Scientist: The target is adenosylmethionine decarboxylase from Emiliania huxleyi.

Target sequence: MAGAVAVLSVISLAPSASRITLNKRSALAAHGSHVVLDFEGFAVEPAAAGRWTLATLEAAAAAHGATVVHSKLVLLGEDGTTPPGFTAAVLLDESHATAHCYSEHGWLAVDVFTCGAQADTLGFADAVRRKVEGYVPGVRCTQHASIDRFLHRELELEDMRATADPTRLKSC

Starting binder: MSYSKEELRELAEEVRKLGSDNMEVIFDLVYVRMLDLWEEYREFVFENGLKFSRESFIKFLLEKA

Here is the predicted structure of the unmutated complex.
Amino acid sequence: MAGAVAVLSVISLAPSASRITLNKRSALAAHGSHVVLDFEGFAVEPAAAGRWTLATLEAAAAAHGATVVHSKLVLLGEDGTTPPGFTAAVLLDESHATAHCYSEHGWLAVDVFTCGAQADTLGFADAVRRKVEGYVPGVRCTQHASIDRFLHRELELEDMRATADPTRLKSC
Amino acid sequence: MSYSKEELRELAEEVRKLGSDNMEVIFDLVYVRMLDLWEEYREFVFENGLKFSRESFIKFLLEKA
């Protein structure tokens, strides 16, 4: 079932989960995918690492079918009101990707959200993971999770399509 | 960092010879010494309504040269 990943990521595939099988649901792709990555051991100087991180998000987005329309790096803690670190954000024409660094903890939190048939969310996120692991010796990816967005709406639309309008196009 | 016109043209030719449209690969080519160059390229892309791509990066390098 092509959409089985989405079903599996709803681990609460509770009852039956496994068995409701459901598999009309499993075959249908969600409207979008949202991947989160947590890293520990991200021991960096935040200004240089922030610049690298924003560029890495831009390059990975472009390599994986997303169009970057704007981006921003914000260094944190320079005025003493927040802990040091950075936020890097990339706006895509139908979604976004961000990274937030907590320098005192050595944490980097990444989220990648894309939608549309041209974008490869899992490939984009995997590229970011590989790049971060190559950038900081000893860094560890401690969370790598994928969340389907609006799968329930796609199931509702598919039911409507089966009875009404097979030409309706998915939009993000 | 400052780049001579010849260095920029040589880099553009290296990108052409690489033959890859993958911006991760192209970014890896430049990143260690040339993050400032990538940041100028970002502004070039946004100012001109372009996309991050092999073609726009080569265009940027040649126009900067």

Colleague: None of these binders has been made or tested, so every structure and binding effect is a prediction.

Scientist: Does the binder change E39L improve complementarity with the target?

Colleague: No, predicted binding worsens sharply. E39, in the binder's third helix, forms a salt bridge with the target's R51. Leucine cannot pair with that charge, which may explain the loss, but the mutant has no reliable bound structure to inspect.

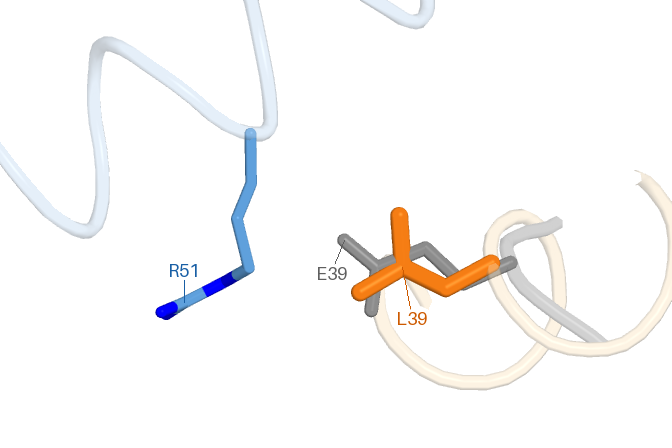
E39L near the target's R51, with the old side chain in gray, the new one in orange and the target in blue. Only one of the repeated predictions is pictured each time, with dashes for its possible hydrogen bonds; the discussion ignores those that don't recur across predictions.

Scientist: How does F52R look for binding?

Colleague: Very poor; modelled binding deteriorates badly. F52 sits in a binder loop and rests against the target's E58 and V68. Arginine could in principle pair with E58, yet no dependable complex emerges. The ring's nonpolar surface probably matters more.

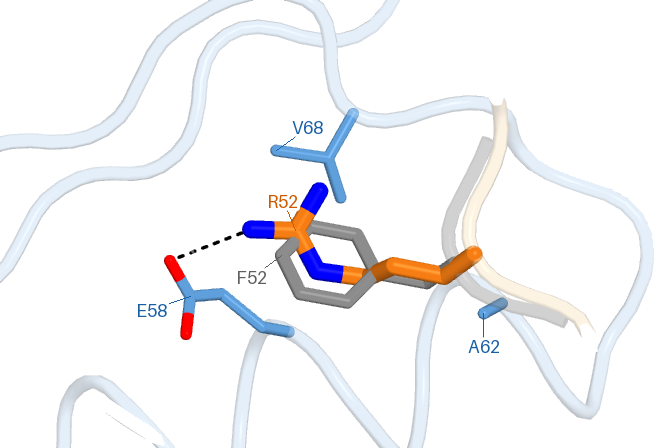
F52R with the target's E58, A62 and V68.

Scientist: Is the F52P mutant going to bind the target worse?

Colleague: Yes, far worse in the prediction, and again its placement is uncertain. Proline is nonpolar, but it is short and restricts the backbone. Both replacements remove the aromatic ring, which suggests that the surface around the target's V68 needs that cover.

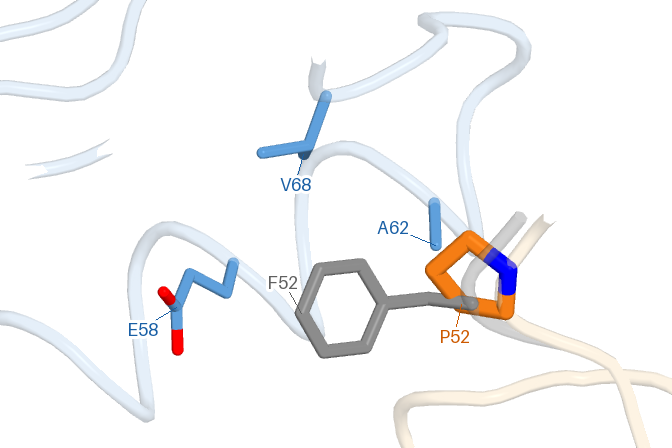
F52P with the target's E58, A62 and V68.

Scientist: Summarise the binding consequence of D28N.

Colleague: Reduced binding is predicted. D28, in the binder's second helix, makes a salt bridge with the target's K131, and neutral asparagine keeps only a hydrogen bond. The binder's E24 also loses its salt bridge to the target's R130, so the cost may come from either pairing or both.

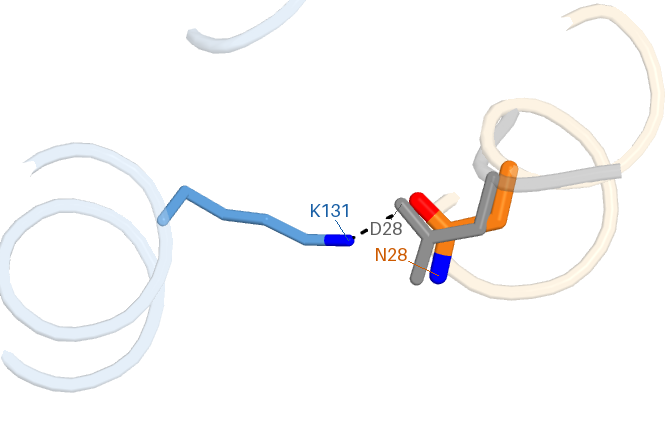
D28N with the target's K131.

Scientist: Does F27M improve the fit at the interface?

Colleague: Yes, computed binding improves, and this mutant becomes the parent. F27, in the second helix, lies against the target's A55 and A59. Methionine keeps both contacts and also reaches T56. Its flexible chain may settle more easily against these small helical residues in this design.

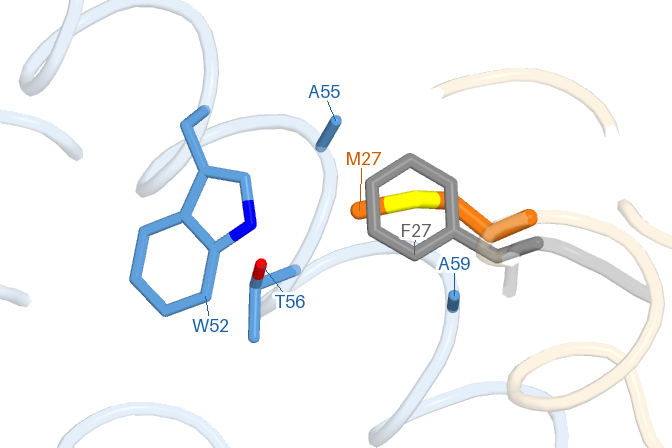
F27M with the target's W52, A55, T56 and A59.

Scientist: How does E39L look on this parent?

Colleague: Poor; predicted binding deteriorates. This time there is a structure to read. Leucine touches the target's R51 without the salt bridge, and the binder's D36 loses its own bridge to R51 too. Nonpolar contact seems a poor substitute for those charge pairs.

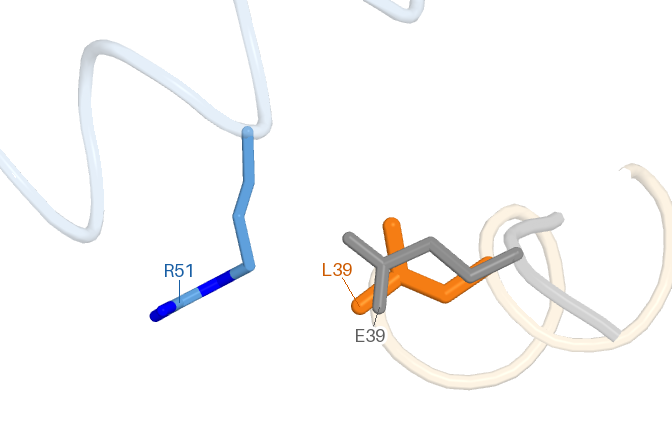
E39L on the F27M parent, with the target's R51.

Scientist: Is the M34D mutant going to bind worse?

Colleague: No, it is expected to bind better, and it becomes the parent. Neither methionine nor aspartate at this loop position keeps up a contact with the target, and the binder's E24 loses its contact with the target's A60. The contacts don't explain the gain.

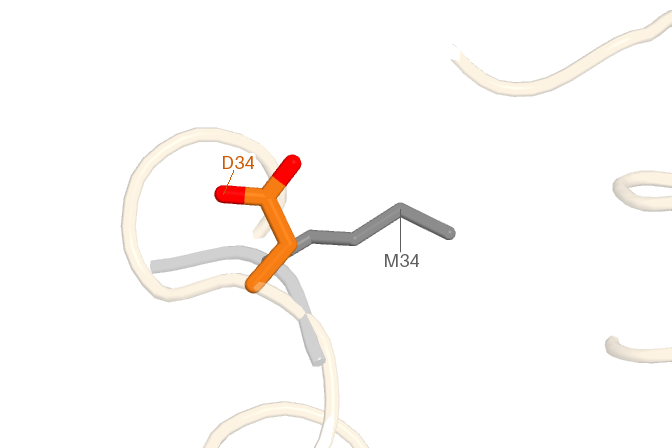
M34D, with no target residue close enough to draw.

Scientist: Summarise what L35P does to binding.

Colleague: It enhances predicted binding, so it is carried forward. L35, at the start of the third helix, leans on the target's R51, whereas proline only grazes it. The binder's Y31 gains a hydrogen bond to the backbone of the target's W52 and a contact with A55, while the binder's E24 loses contact with the target's K131. Proline is often comfortable in a helix's first turn, and its compactness may let Y31 settle in.

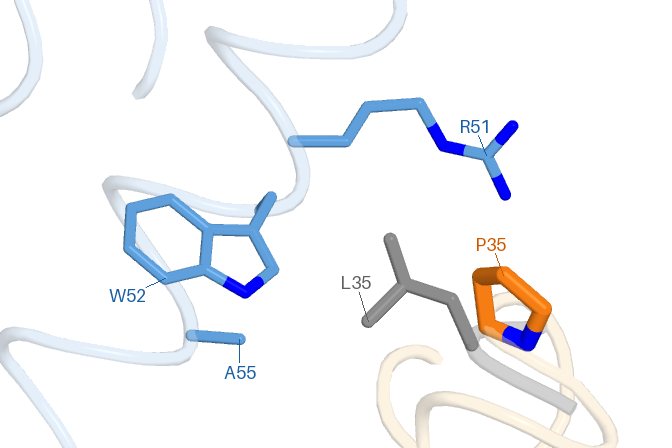
L35P with the target's R51, W52 and A55.

Scientist: Does P35R improve complementarity?

Colleague: No, modelled binding worsens. Arginine presses against the target's R51, which proline hardly reaches, and brings positive charges close together. The binder's E39 gains some packing against R51, but repulsion, bulk or the loss of proline apparently outweighs it.

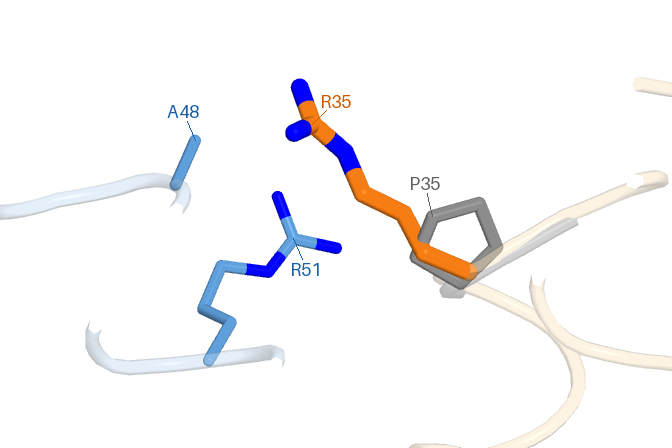
P35R with the target's A48 and R51.

Scientist: How does K51E look for binding?

Colleague: Unremarkable, with predicted binding about unchanged, so the parent stays. The binder's K51 is in a loop and touches the target's T67, as does glutamate. That neighbour is uncharged, which may be why reversing the charge matters so little.

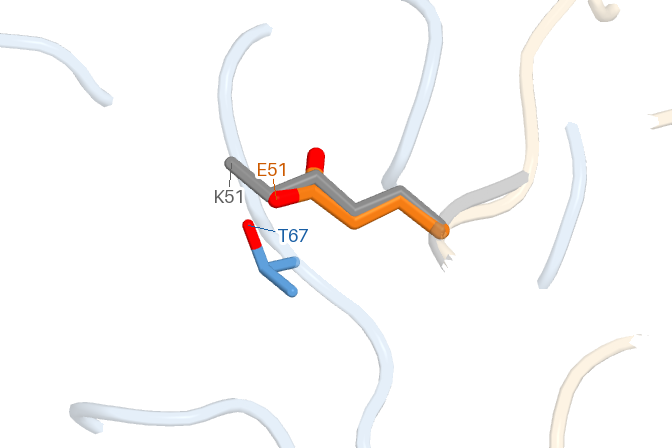
K51E with the target's T67.

Scientist: Is D28N going to bind worse on the current parent?

Colleague: No, about equally in the prediction. The salt bridge to the target's K131 dwindles to a glancing contact, while the binder's E24 gains contact with that lysine. Unlike before, E24 does not lose its bridge to the target's R130. The value of D28's charge seems to depend on its surroundings. The parent keeps aspartate.

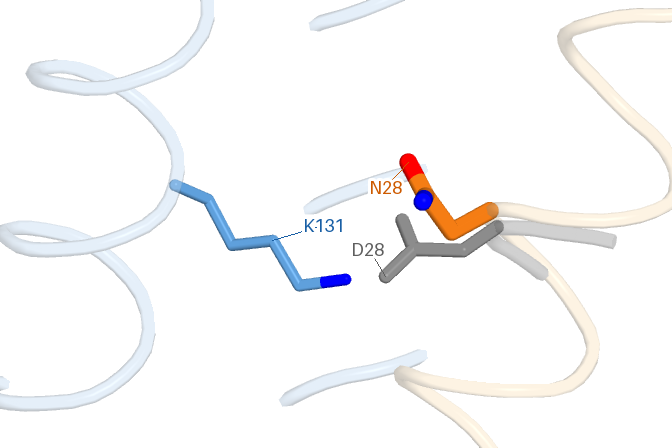
D28N on the parent carrying P35, with the target's K131.

Scientist: Summarise the binding consequence of S53T.

Colleague: Essentially unaltered binding is expected, and the change is not kept. Neither serine nor threonine in this binder loop has a lasting contact with the target, so the extra methyl group presumably has little to affect.

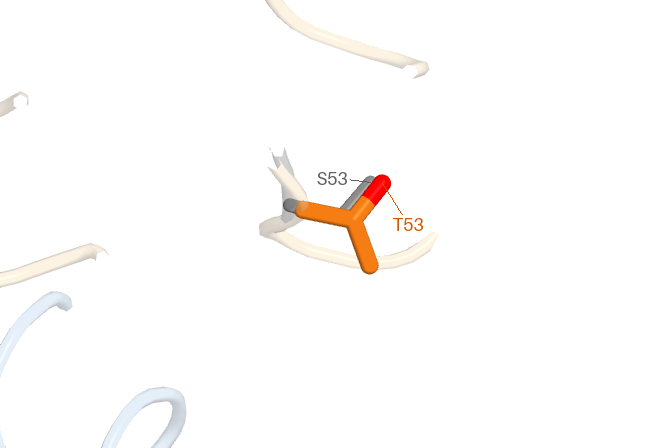
S53T, with no target residue near enough to show.

Scientist: Does F46L improve the fit against the target?

Colleague: No, computed binding is about unchanged. F46, in the third helix, spans the target's V68 and the strand residues V69, H70 and S71. Leucine reaches only V69 and H70, while the binder's E24 and M27 pick up contacts with the target's K131 and W52, respectively. A smaller hydrophobic group seems sufficient here, though the parent keeps F46.

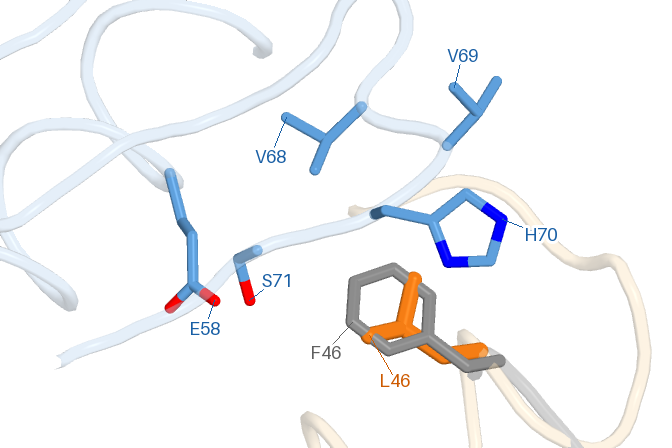
F46L with the target's E58, V68, V69, H70 and S71.

Scientist: How does the reversal M27F look?

Colleague: Unremarkable; predicted binding stays about level. Phenylalanine now touches the target's A55, T56 and A59, as methionine does, plus K131. The binder's E24 also gains packing and a salt bridge with K131. Methionine's earlier advantage therefore seems specific to that earlier background, although M27 stays.

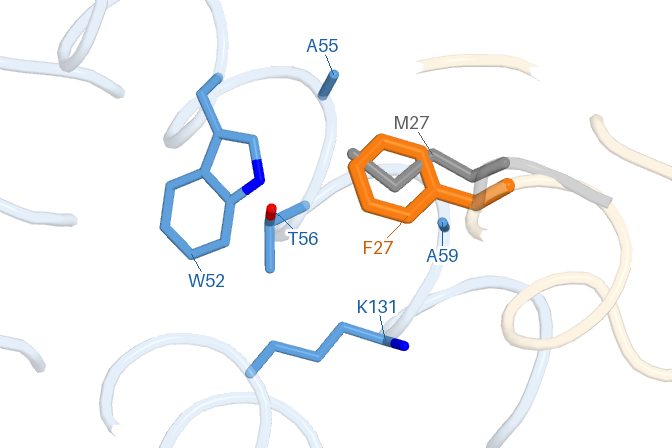
M27F with the target's W52, A55, T56, A59 and K131.

Scientist: Is the P35W mutant going to bind worse?

Colleague: Yes, it is predicted to bind worse. Tryptophan lies against the target's A48 and R51, far more than proline does, and the binder's E24 gains contact with the target's K131. Yet leucine, arginine and tryptophan all trail proline, so compactness or backbone shape probably counts for more here than added contact.

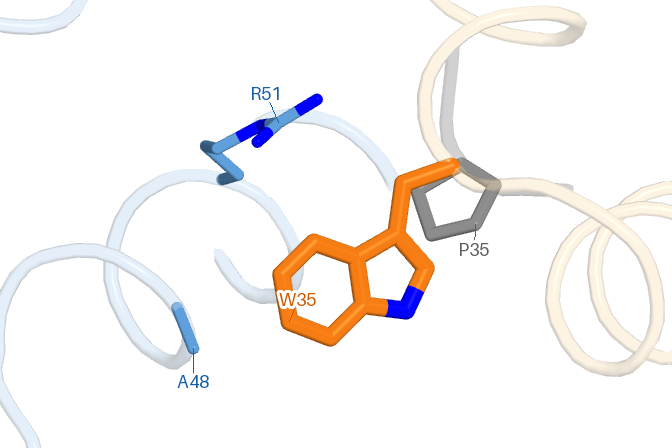
P35W with the target's A48 and R51.

Scientist: Summarise the effect of D28E on binding.

Colleague: Modelled binding is about the same, so D28 remains. Glutamate preserves the salt bridge to the target's K131, and the binder's E24 regains contact with the target's A60. Lysine's flexibility probably accommodates either length of acid.

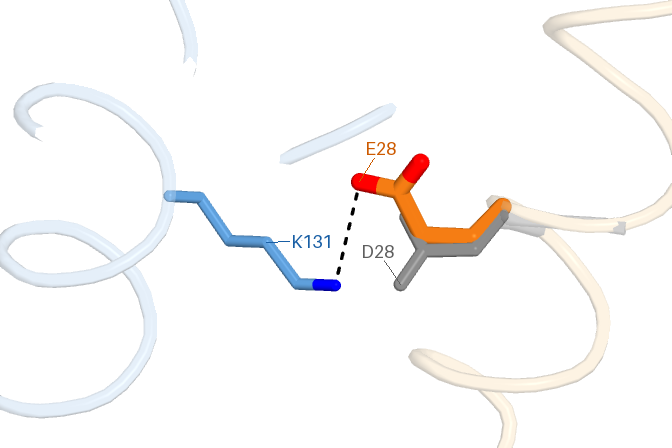
D28E with the target's K131.

Scientist: Does E39D improve complementarity?

Colleague: No, predicted binding is about unchanged, and the parent keeps E39. The shorter aspartate still forms the salt bridge with the target's R51. Set beside leucine's results, this suggests that charge matters more than reach at this position.

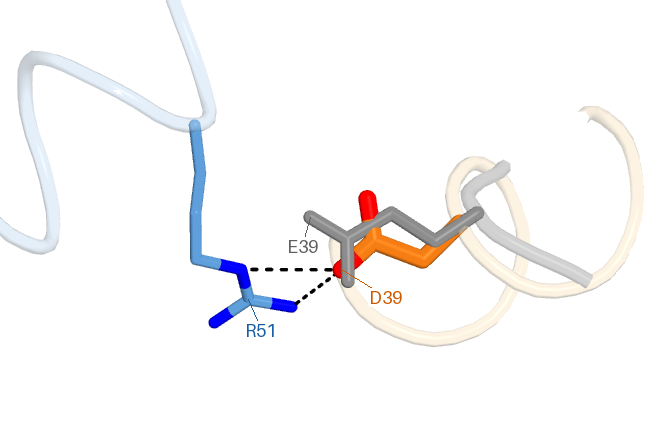
E39D with the target's R51.

Scientist: How does R42W look for binding?

Colleague: Very poor; computed binding deteriorates sharply. R42, in the third helix, lies against the target's L54 and E58 and forms a salt bridge with E58. Tryptophan touches E58 and V68 but cannot supply the charge. The binder's F46, K51 and F52 also lose contacts with the target's S71, T67 and E58, respectively. New contacts from the binder's E24 to the target's K131, and from M27 to W52, do not compensate. The ring probably disturbs its neighbours as well as removing the bridge.

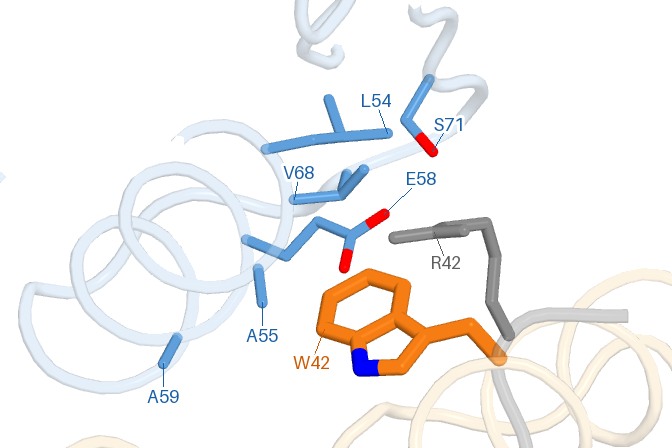
R42W with the target's L54, A55, E58, A59, V68 and S71.

Scientist: Which design is best overall?

Colleague: The one carrying F27M, M34D and L35P. It is predicted to bind far better than the starting binder, and its interface is modelled with confidence.

Final binder: MSYSKEELRELAEEVRKLGSDNMEVIMDLVYVRDPDLWEEYREFVFENGLKFSRESFIKFLLEKA

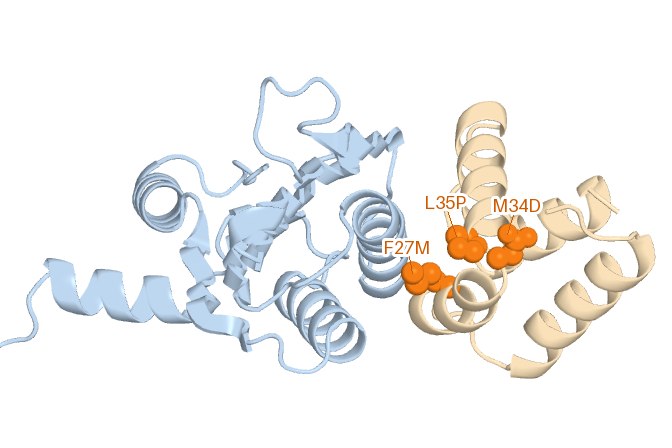
The whole final complex, with the target in pale blue, the binder in pale orange and the side chains that differ from the start as orange spheres.

Scientist: So what does this target want from a binder?

Colleague: The predictions favor a nonpolar core with matched charges around it. The binder's M23, M27, Y31 and W38 cover the target helix from W52 to A62, with Y31 and W38 adding hydrogen bonds. Of these, only position 27 is varied, and it finally accepts methionine or phenylalanine. Near the target's V68 and the following strand, phenylalanine is favored at binder position 52, while 46 takes phenylalanine or leucine.

For charges, the predictions favor arginine at binder position 42 opposite the target's E58, and either acid at 39, alongside D36, opposite the target's R51. The binder's E24 and D28 pair with the target's R130 and K131, though the charge at 28 is dispensable in the final background. Proline at 35 and aspartate at 34 are favored despite little or no direct contact, and positions 51 and 53 tolerate the changes tried. The things to avoid are leucine at 39, tryptophan at 42, arginine or proline at 52, and bulky side chains at 35 beside the target's R51.